The binder covers a patch of helices and connecting loops on a DNA-binding helix-turn-helix protein from Providencia. Hydrophobic side chains are mixed there with a basic stretch at the end of one helix and acidic residues on another. The binder is a nanobody, which reaches this surface with its CDR loops and part of its framework.

Target sequence: MNNNHTISEIIGHKIKFIRERKKLPLQEVADAVGIDEMQQIRYEKGQSRIPIDKLKQYADYFGINMVTFFIFTEVEKKKIREHVKKTEKFIS

Starting nanobody: EVQLQASGGGLVQAGGSLRLSCAASRSISGPSIEGWYRQAPGKQRELVASISPNGRTYYPDSVKGRFAISRDNAENTVYLQMNSLKPEDTAVYYCNTFFYDLGDFWGQGTQVTVSS

Co-folded model of the target and the binder:
């Protein structure tokens, strides 16, 4: 069942997009935010949750507003809505 | 909108130096990474230098130690100092400012030609 990983996966894909768009290597971005290359790979693939403080470090490094990571496409919004719906059903 | 004007290219002998500059129509001290790219005929555009808002720089191995990027926010200008130039550095050089929500802003290219 998808949970908070859905948002981490979407944000991780955005981090990868910015890095590849700027043609920066994985190692350089990882070093810039103080993690090793394997952890950078895990974040970009959504295989680990991204702590809020780390997300701020990415935003500062890339020179973007942190809120930008939360501007979702319609496909992404659908994934998030399905996750919330499942969570609400479980609680009630 | 940001308008970028790159200058400083030219013909230089191998081992020589050039300094490229890129003037912006408005402040570039915002939260964006500034970069210099180059494109040789028949090749894809490649990153040769970047500088982040906090001043962290990056260079690929092909130019590391020879090129230095800097930014003067007071003059809205980004520079690329190129030393120990080699014939394989011959390319059109482009400056860039990337704003995630607005996209890339590119300068006009400036030709750098390094003769052997």
């Amino acid at each position: 069942m998808n949970n908070n990983h859905t948002i981490s996966e979407i944000i991780g894909h955005k981090i990868k997009f910015i890095r590849e768009r700027k043609k920066l290597p994985l190692q350089e971005v990882a070093d810039a935010v103080g993690i090793d290359e394997m952890q950078q790979i895990r974040y970009e693939k959504g295989q680990s949750r991204i702590p809020i403080d780390k997300l701020k470090q990415y935003a500062d490094y890339f020179g973007i507003n942190m809120v930008t990571f939360f501007i979702f496409t319609e496909v992404e919004k659908k994934k998030i809505r399905e996750h919330v719906k499942k969570t609400e059903k479980f609680i009630s | 909108e940001v308008q970028l004007q790159a200058s400083g290219g030219g013909l230089v002998q191998a081992g020589g130096s050039l300094r490229l500059s890129c003037a912006a129509s408005r402040s570039i001290s915002g939260p964006s990474i500034e970069g210099w790219y180059r494109q040789a005929p028949g090749k894809q555009r490649e990153l040769v230098a970047s500088i982040s808002p906090n001043g962290r720089t990056y260079y690929p191995d092909s130019v590391k130690g020879r090129f230095a990027i800097s930014r003067d926010n007071a003059e809205n200008t980004v520079y690329l100092q190129m030393n120990s130039l080699k014939p394989e550095d011959t390319a059109v050089y482009y400056c860039n400012t990337f704003f995630y929500d607005l996209g890339d802003f590119w300068g006009q290219g400036t030709q750098v030609t390094v003769s052997s």

Residues are numbered sequentially along each chain, without an antibody numbering scheme. Every structure and binding outcome here is a computed prediction, with no measured affinity behind it. Each candidate is built on and compared with the baseline, meaning the best design so far.

The first candidate changes F to N at position 98 in CDR3, where the ring rests against the target's I18, R21 and K22. Its predicted affinity is far lower than the baseline's. The complex has no reliable placement, so new contacts cannot be read. A small polar amide probably cannot cover the isoleucine and the carbon stems of the basic residues as a ring does.

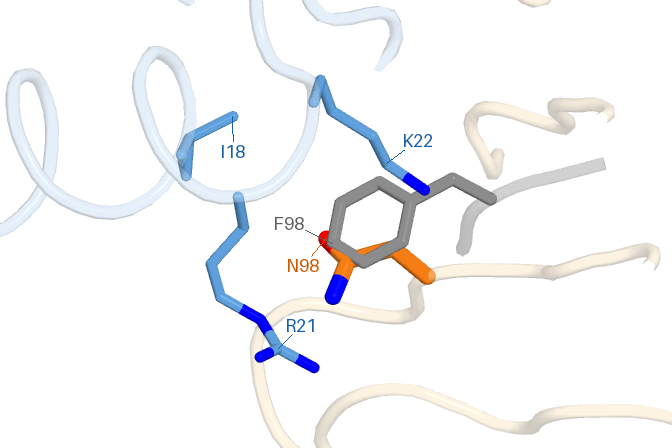
F to N at position 98 beside I18, R21 and K22, with the old side chain gray, the new one orange and target residues blue. The close-ups each come from a single predicted structure, whose polar contacts are dashed; the text follows the consensus of the predictions, so the two can differ.

Next comes P to N at position 31 in CDR1, where the proline lies against the target's G63. Association is predicted to be strongly disfavored relative to the baseline, and the binder's position becomes uncertain. Proline restricts the backbone, so its removal may loosen the loop.

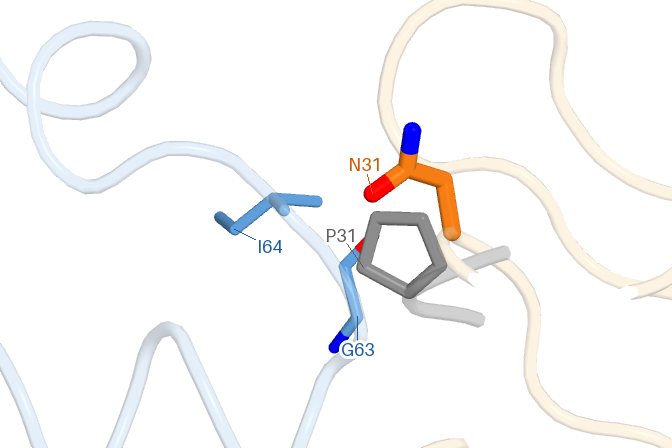
P to N at position 31, near target G63 and I64.

One candidate combines R to I at position 56 in CDR2 with Y to R at position 100 in CDR3. R56 forms a salt bridge with the target's E28 and touches D31, A32 and Y61, while Y100 contacts F17, I18, I64 and T68. After these edits, the binder is expected to bind far more loosely, with no dependable docking. Losing an ion pair and placing a charge among hydrophobic residues could each hurt, and their effects cannot be separated.

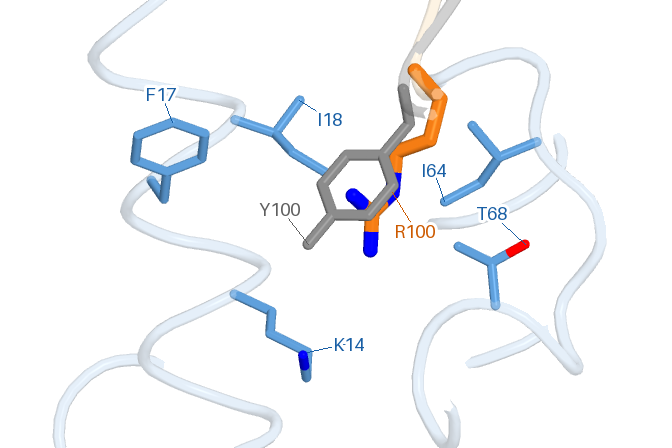
Y to R at position 100, with target K14, F17, I18, I64 and T68.

The proline beside the target's G63 is edited again, now P to L at position 31. Predicted binding is sharply reduced, and the complex is poorly defined. Leucine keeps the position nonpolar, which suggests that proline's compact shape or backbone constraint is what matters.

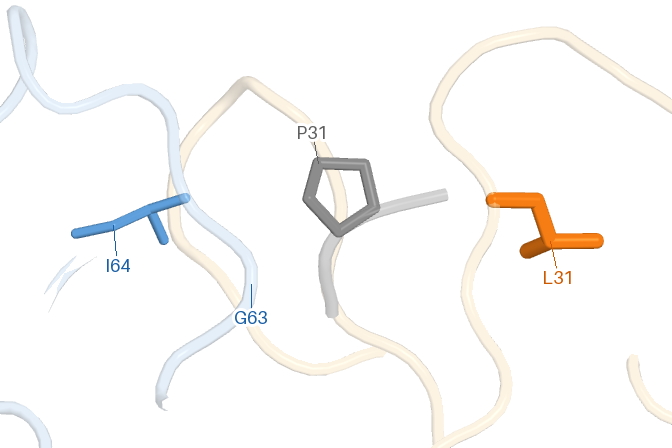
P to L at position 31, overlaid on the baseline pose near target G63 and I64.

The edit R to Q at position 56 replaces the salt-bridge partner of the target's E28. Computed affinity falls far below the baseline's, and no trustworthy arrangement emerges. Glutamine can hydrogen-bond, but it is shorter and neutral, probably a poor substitute beside the acidic E28 and D31.

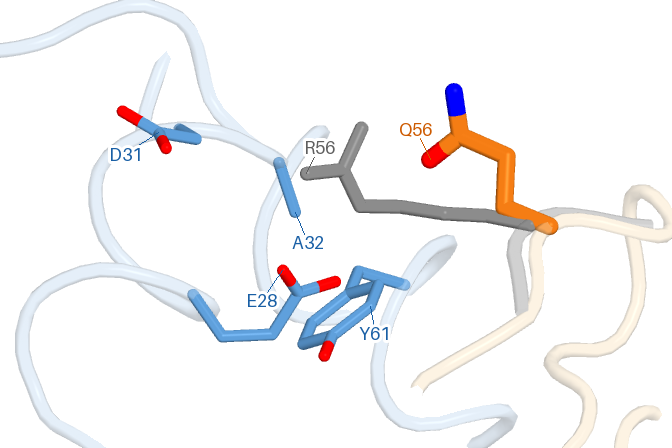
R to Q at position 56, overlaid on the baseline pose with target E28, D31, A32 and Y61.

The next candidate pairs P to Q at position 31, against the target's G63, with T to N at position 57, a CDR2 residue that grazes E28. Modelled association is heavily disfavored, and the binding geometry is unresolved. This agrees with the other proline replacements, although the share due to N57 is unknown.

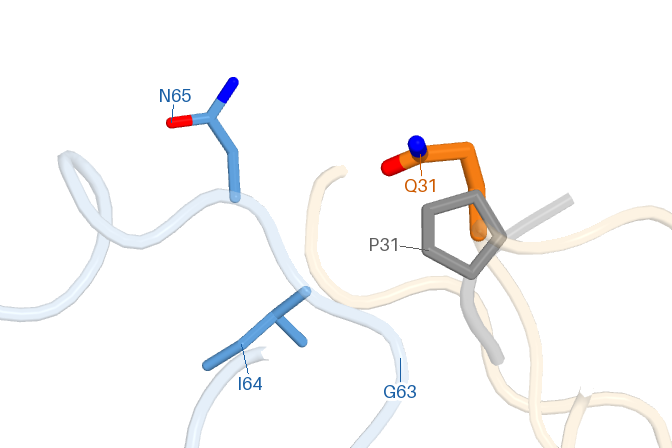
P to Q at position 31, overlaid on the baseline pose with target G63, I64 and N65.

With F to L at position 98, an aliphatic side chain replaces the ring against the target's I18, R21 and K22. The binder is predicted to bind much more loosely and has no settled orientation. Hydrophobicity alone seems insufficient, perhaps because leucine lacks the ring's broad, flat face.

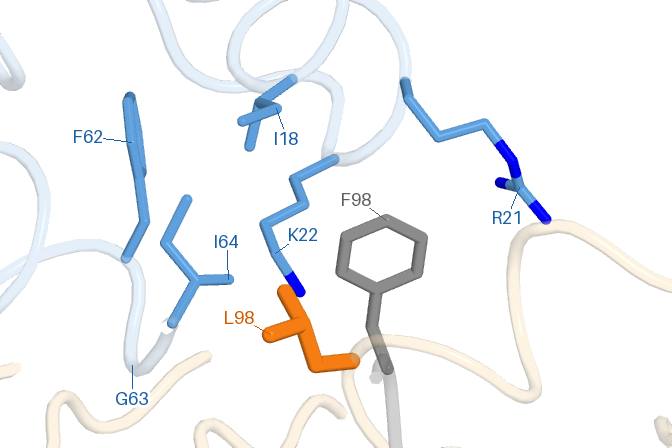
F to L at position 98, overlaid on the baseline pose with target I18, R21, K22 and F62 to I64.

Another candidate makes S to D at position 52 in CDR2 and D to N at position 104 in CDR3. S52 touches the target's Y61, and D104 forms a salt bridge with R21. Computed binding is greatly reduced, leaving the contacts unreadable. A new charge against an aromatic ring and a lost charge beside arginine are both plausible causes.

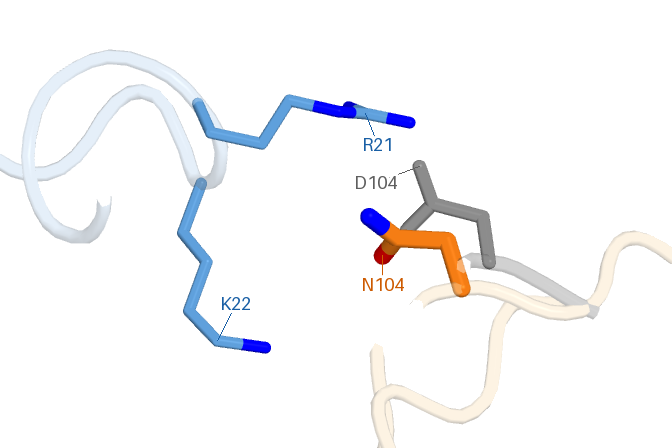
D to N at position 104, overlaid on the baseline pose with target R21 and K22.

The edit S to G at position 32 removes a CDR1 side chain that makes no consistent contact with the target. Predicted affinity is higher than the baseline's. G32 brushes the target's F62 and G63, the binder's I33 gains a backbone hydrogen bond to K22, and framework Y37 now leans on K22 too. Meanwhile, P31 loses its close contact with G63, as Y100 does with I64. Glycine may let the loop settle differently against the target. This candidate becomes the baseline, and G32 is carried forward.

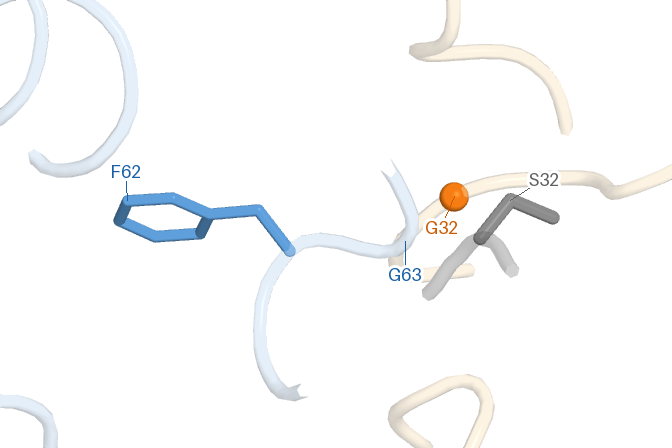
S to G at position 32, beside target F62 and G63.

Then G to L at position 32 adds a branched side chain where glycine skims the target's F62 and G63. Association is predicted to be strongly disfavored, and the binder cannot be placed reliably. Since glycine outperforms both serine and leucine, the site probably has little room or needs glycine's backbone freedom.

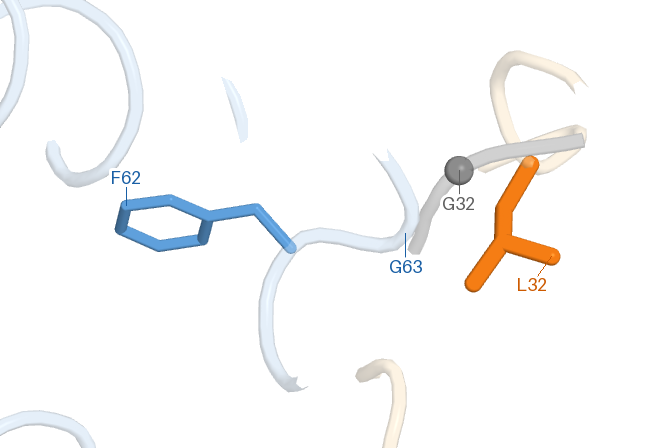
G to L at position 32, beside target F62 and G63.

The edit F to Y at position 98 adds a hydroxyl to a ring that, in this baseline, makes only light contact with the target's K22. The binder is expected to bind far more loosely, with its docking in doubt. That light contact does not explain so large a loss. Together with the asparagine and leucine results, it suggests a site particular about both shape and polarity.

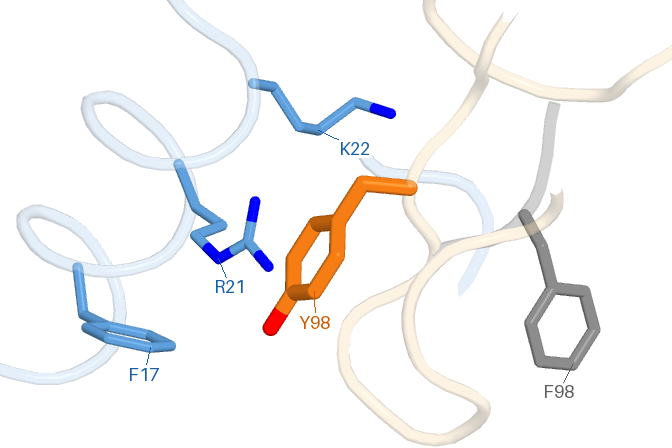
F to Y at position 98, with target F17, R21 and K22.

In CDR1, G to T at position 30 replaces a residue that just reaches the target's G63. Predicted binding is sharply reduced. T30 makes no lasting contact with the target, a change too small to account for the result. A beta-branched residue may distort the loop.

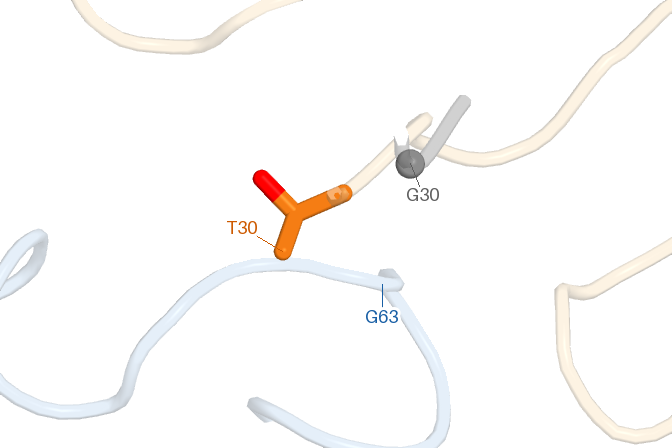
G to T at position 30, near target G63.

A further candidate combines F to Y at position 98 with F to W at position 99. F98 grazes the target's K22, and F99 has no regular target contact. Modelled affinity is far below the baseline's, and the complex is ill defined. Y98 fares badly on its own, so we learn little about W99 beyond its failure to compensate.

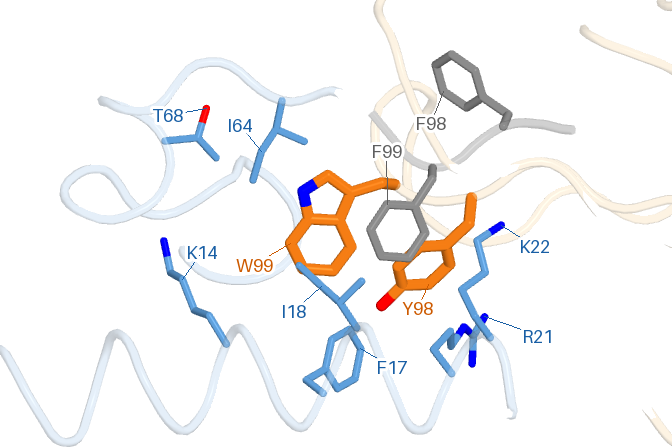
F to Y at position 98 and F to W at position 99, overlaid on the baseline pose with target residues including F17, I18, R21 and K22.

Also in CDR3, Y to N at position 100 comes with L to V at position 102. Here Y100 lightly touches the target's I64, while L102 sits against I18 and T73. Computed association is heavily disfavored, with no credible placement. Both side chains shrink, possibly leaving hydrophobic surface uncovered, but neither edit can be singled out.

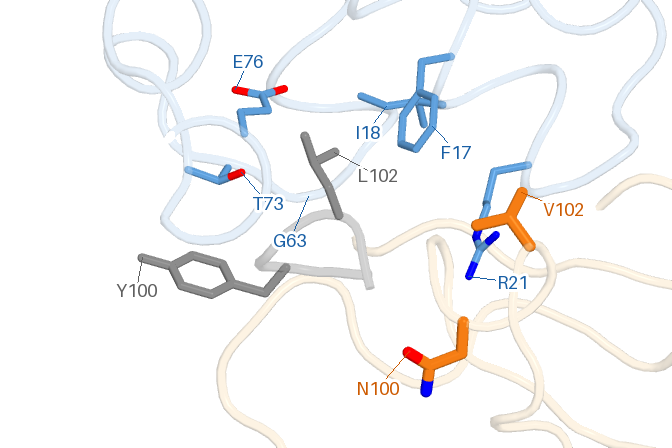
Y to N at position 100 and L to V at position 102, overlaid on the baseline pose with target residues including F17, I18 and T73.

The edit R to M at position 56 replaces the arginine that pairs with the target's E28 and lies along D31, A32 and Y61. The binder is predicted to bind much more loosely, and its orientation is uncertain. Methionine is long and flexible but, like glutamine and isoleucine, uncharged. The salt bridge is therefore the likeliest missing piece.

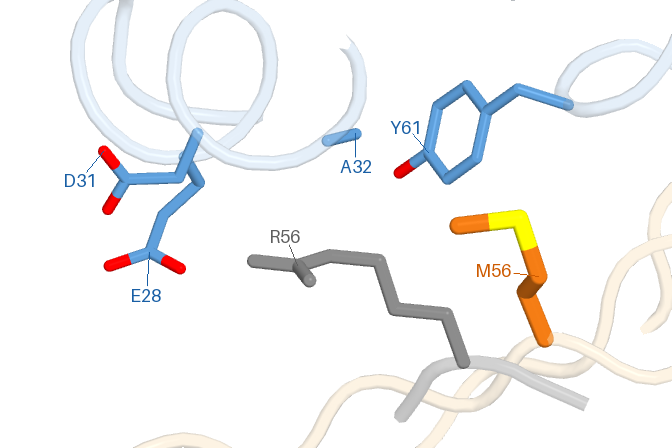
R to M at position 56, with target E28, D31, A32 and Y61.

With D to W at position 104, an indole replaces the carboxylate that now forms salt bridges with the target's R21 and K22. Modelled binding is greatly reduced. W104 still touches both residues, but the salt bridges are gone, as is a hydrogen bond from the binder's N96 to K22. Nonpolar contact apparently cannot make up for charge pairing here.

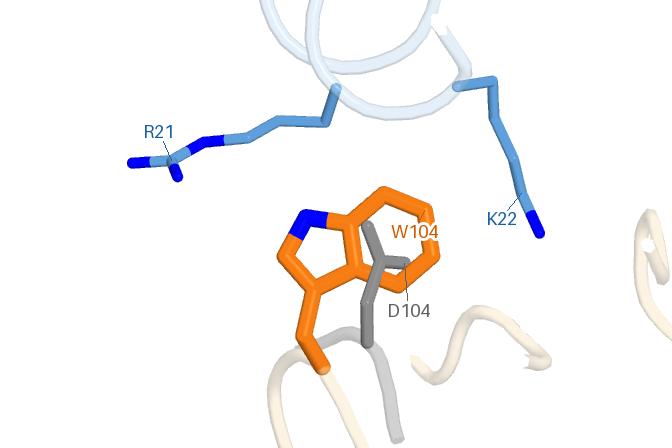
D to W at position 104, beside target R21 and K22.

Next, G to F at position 32 accompanies L to Y at position 102. The glycine brushes the target's F62 and G63, and the leucine contacts I18 and T73. Predicted affinity is far lower than the baseline's, and no dependable complex results. Crowding at position 32 would fit the leucine result there, while the effect of Y102 remains unknown.

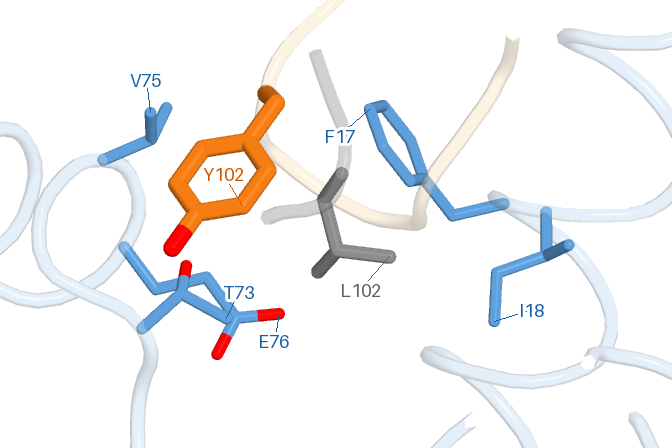
L to Y at position 102, overlaid on the baseline pose with target F17, I18, T73, V75 and E76.

In CDR2, P to G at position 53 is paired with T to I at position 57. P53 rests on the target's F62 and G63, and T57 grazes E28. Association is predicted to be favored over the baseline. G53 makes a backbone-to-backbone hydrogen bond with the target's Y61, and the binder's N54 gains another with D60, against which it also nestles. I57 still only grazes E28. Glycine offers flexibility and an amide hydrogen that proline lacks, which may allow this pairing, though neither edit is tested alone. Both are carried into the new baseline.

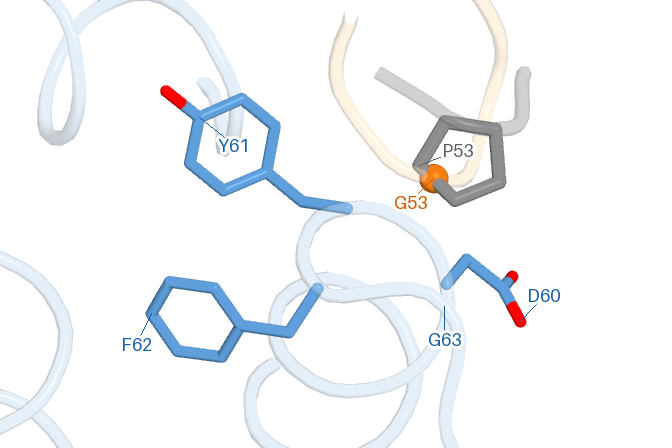
P to G at position 53, with target D60, Y61, F62 and G63.

The edit S to M at position 52 lengthens a side chain that touches the target's Y61. The binder is expected to bind tighter than the baseline. M52 keeps that contact and extends to L24 and F62, while the binder's Y100 gains contact with F17. A flexible nonpolar chain probably fills space among these hydrophobic residues that serine leaves open, and that aspartate would suit poorly. The edit is kept.

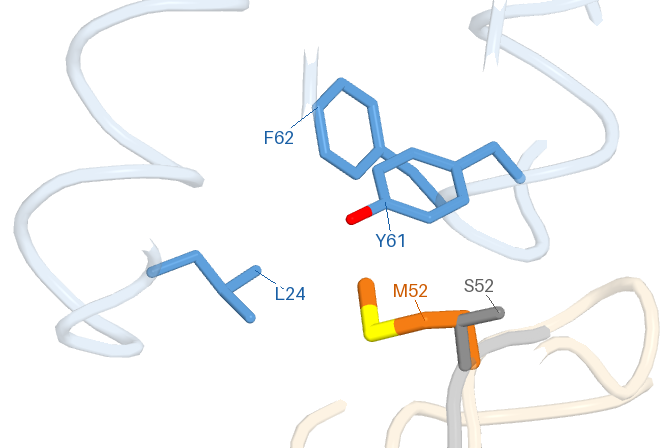
S to M at position 52, with target L24, Y61 and F62.

This last baseline is the best design overall, carrying G32, M52, G53 and I57. It is predicted to bind far better than the starting nanobody, and its interface is modelled with confidence.

Final nanobody: EVQLQASGGGLVQAGGSLRLSCAASRSISGPGIEGWYRQAPGKQRELVASIMGNGRIYYPDSVKGRFAISRDNAENTVYLQMNSLKPEDTAVYYCNTFFYDLGDFWGQGTQVTVSS

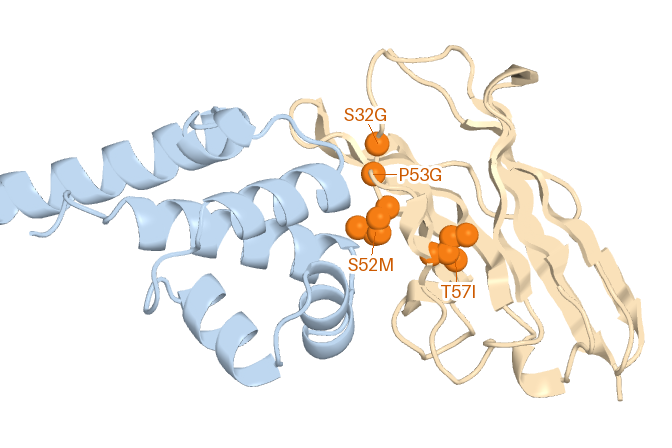
The final complex, with the target pale blue, the binder pale orange and side chains that differ from the start as orange spheres.

For this target, the predictions favor complementary charges around nonpolar contacts. The binder's R56 pairs with the target's E28, and D104 pairs with R21 and K22, with N96 also hydrogen-bonding to K22. Between them, phenylalanine at 98 covers the target's I18, R21 and K22, and methionine at 52 reaches L24, Y61 and F62. Y100 lies against F17, I18, I64 and T68 and hydrogen-bonds to E76, although it is never edited alone. The binder's I33, Y37, L47 and Y58 complete the coverage of the target's K22 to P25, E28 and F62, but their alternatives are untested.

Near the target's D60 to G63, backbone shape appears to matter most. The predictions favor glycine at binder positions 30 and 32, proline at 31, and a CDR2 that can pair its backbone with D60 and Y61, as it does in the design with G53 and I57. They argue against removing the charge at 56 or 104, adding bulk at 30 or 32, replacing P31, and exchanging F98 even for a near relative.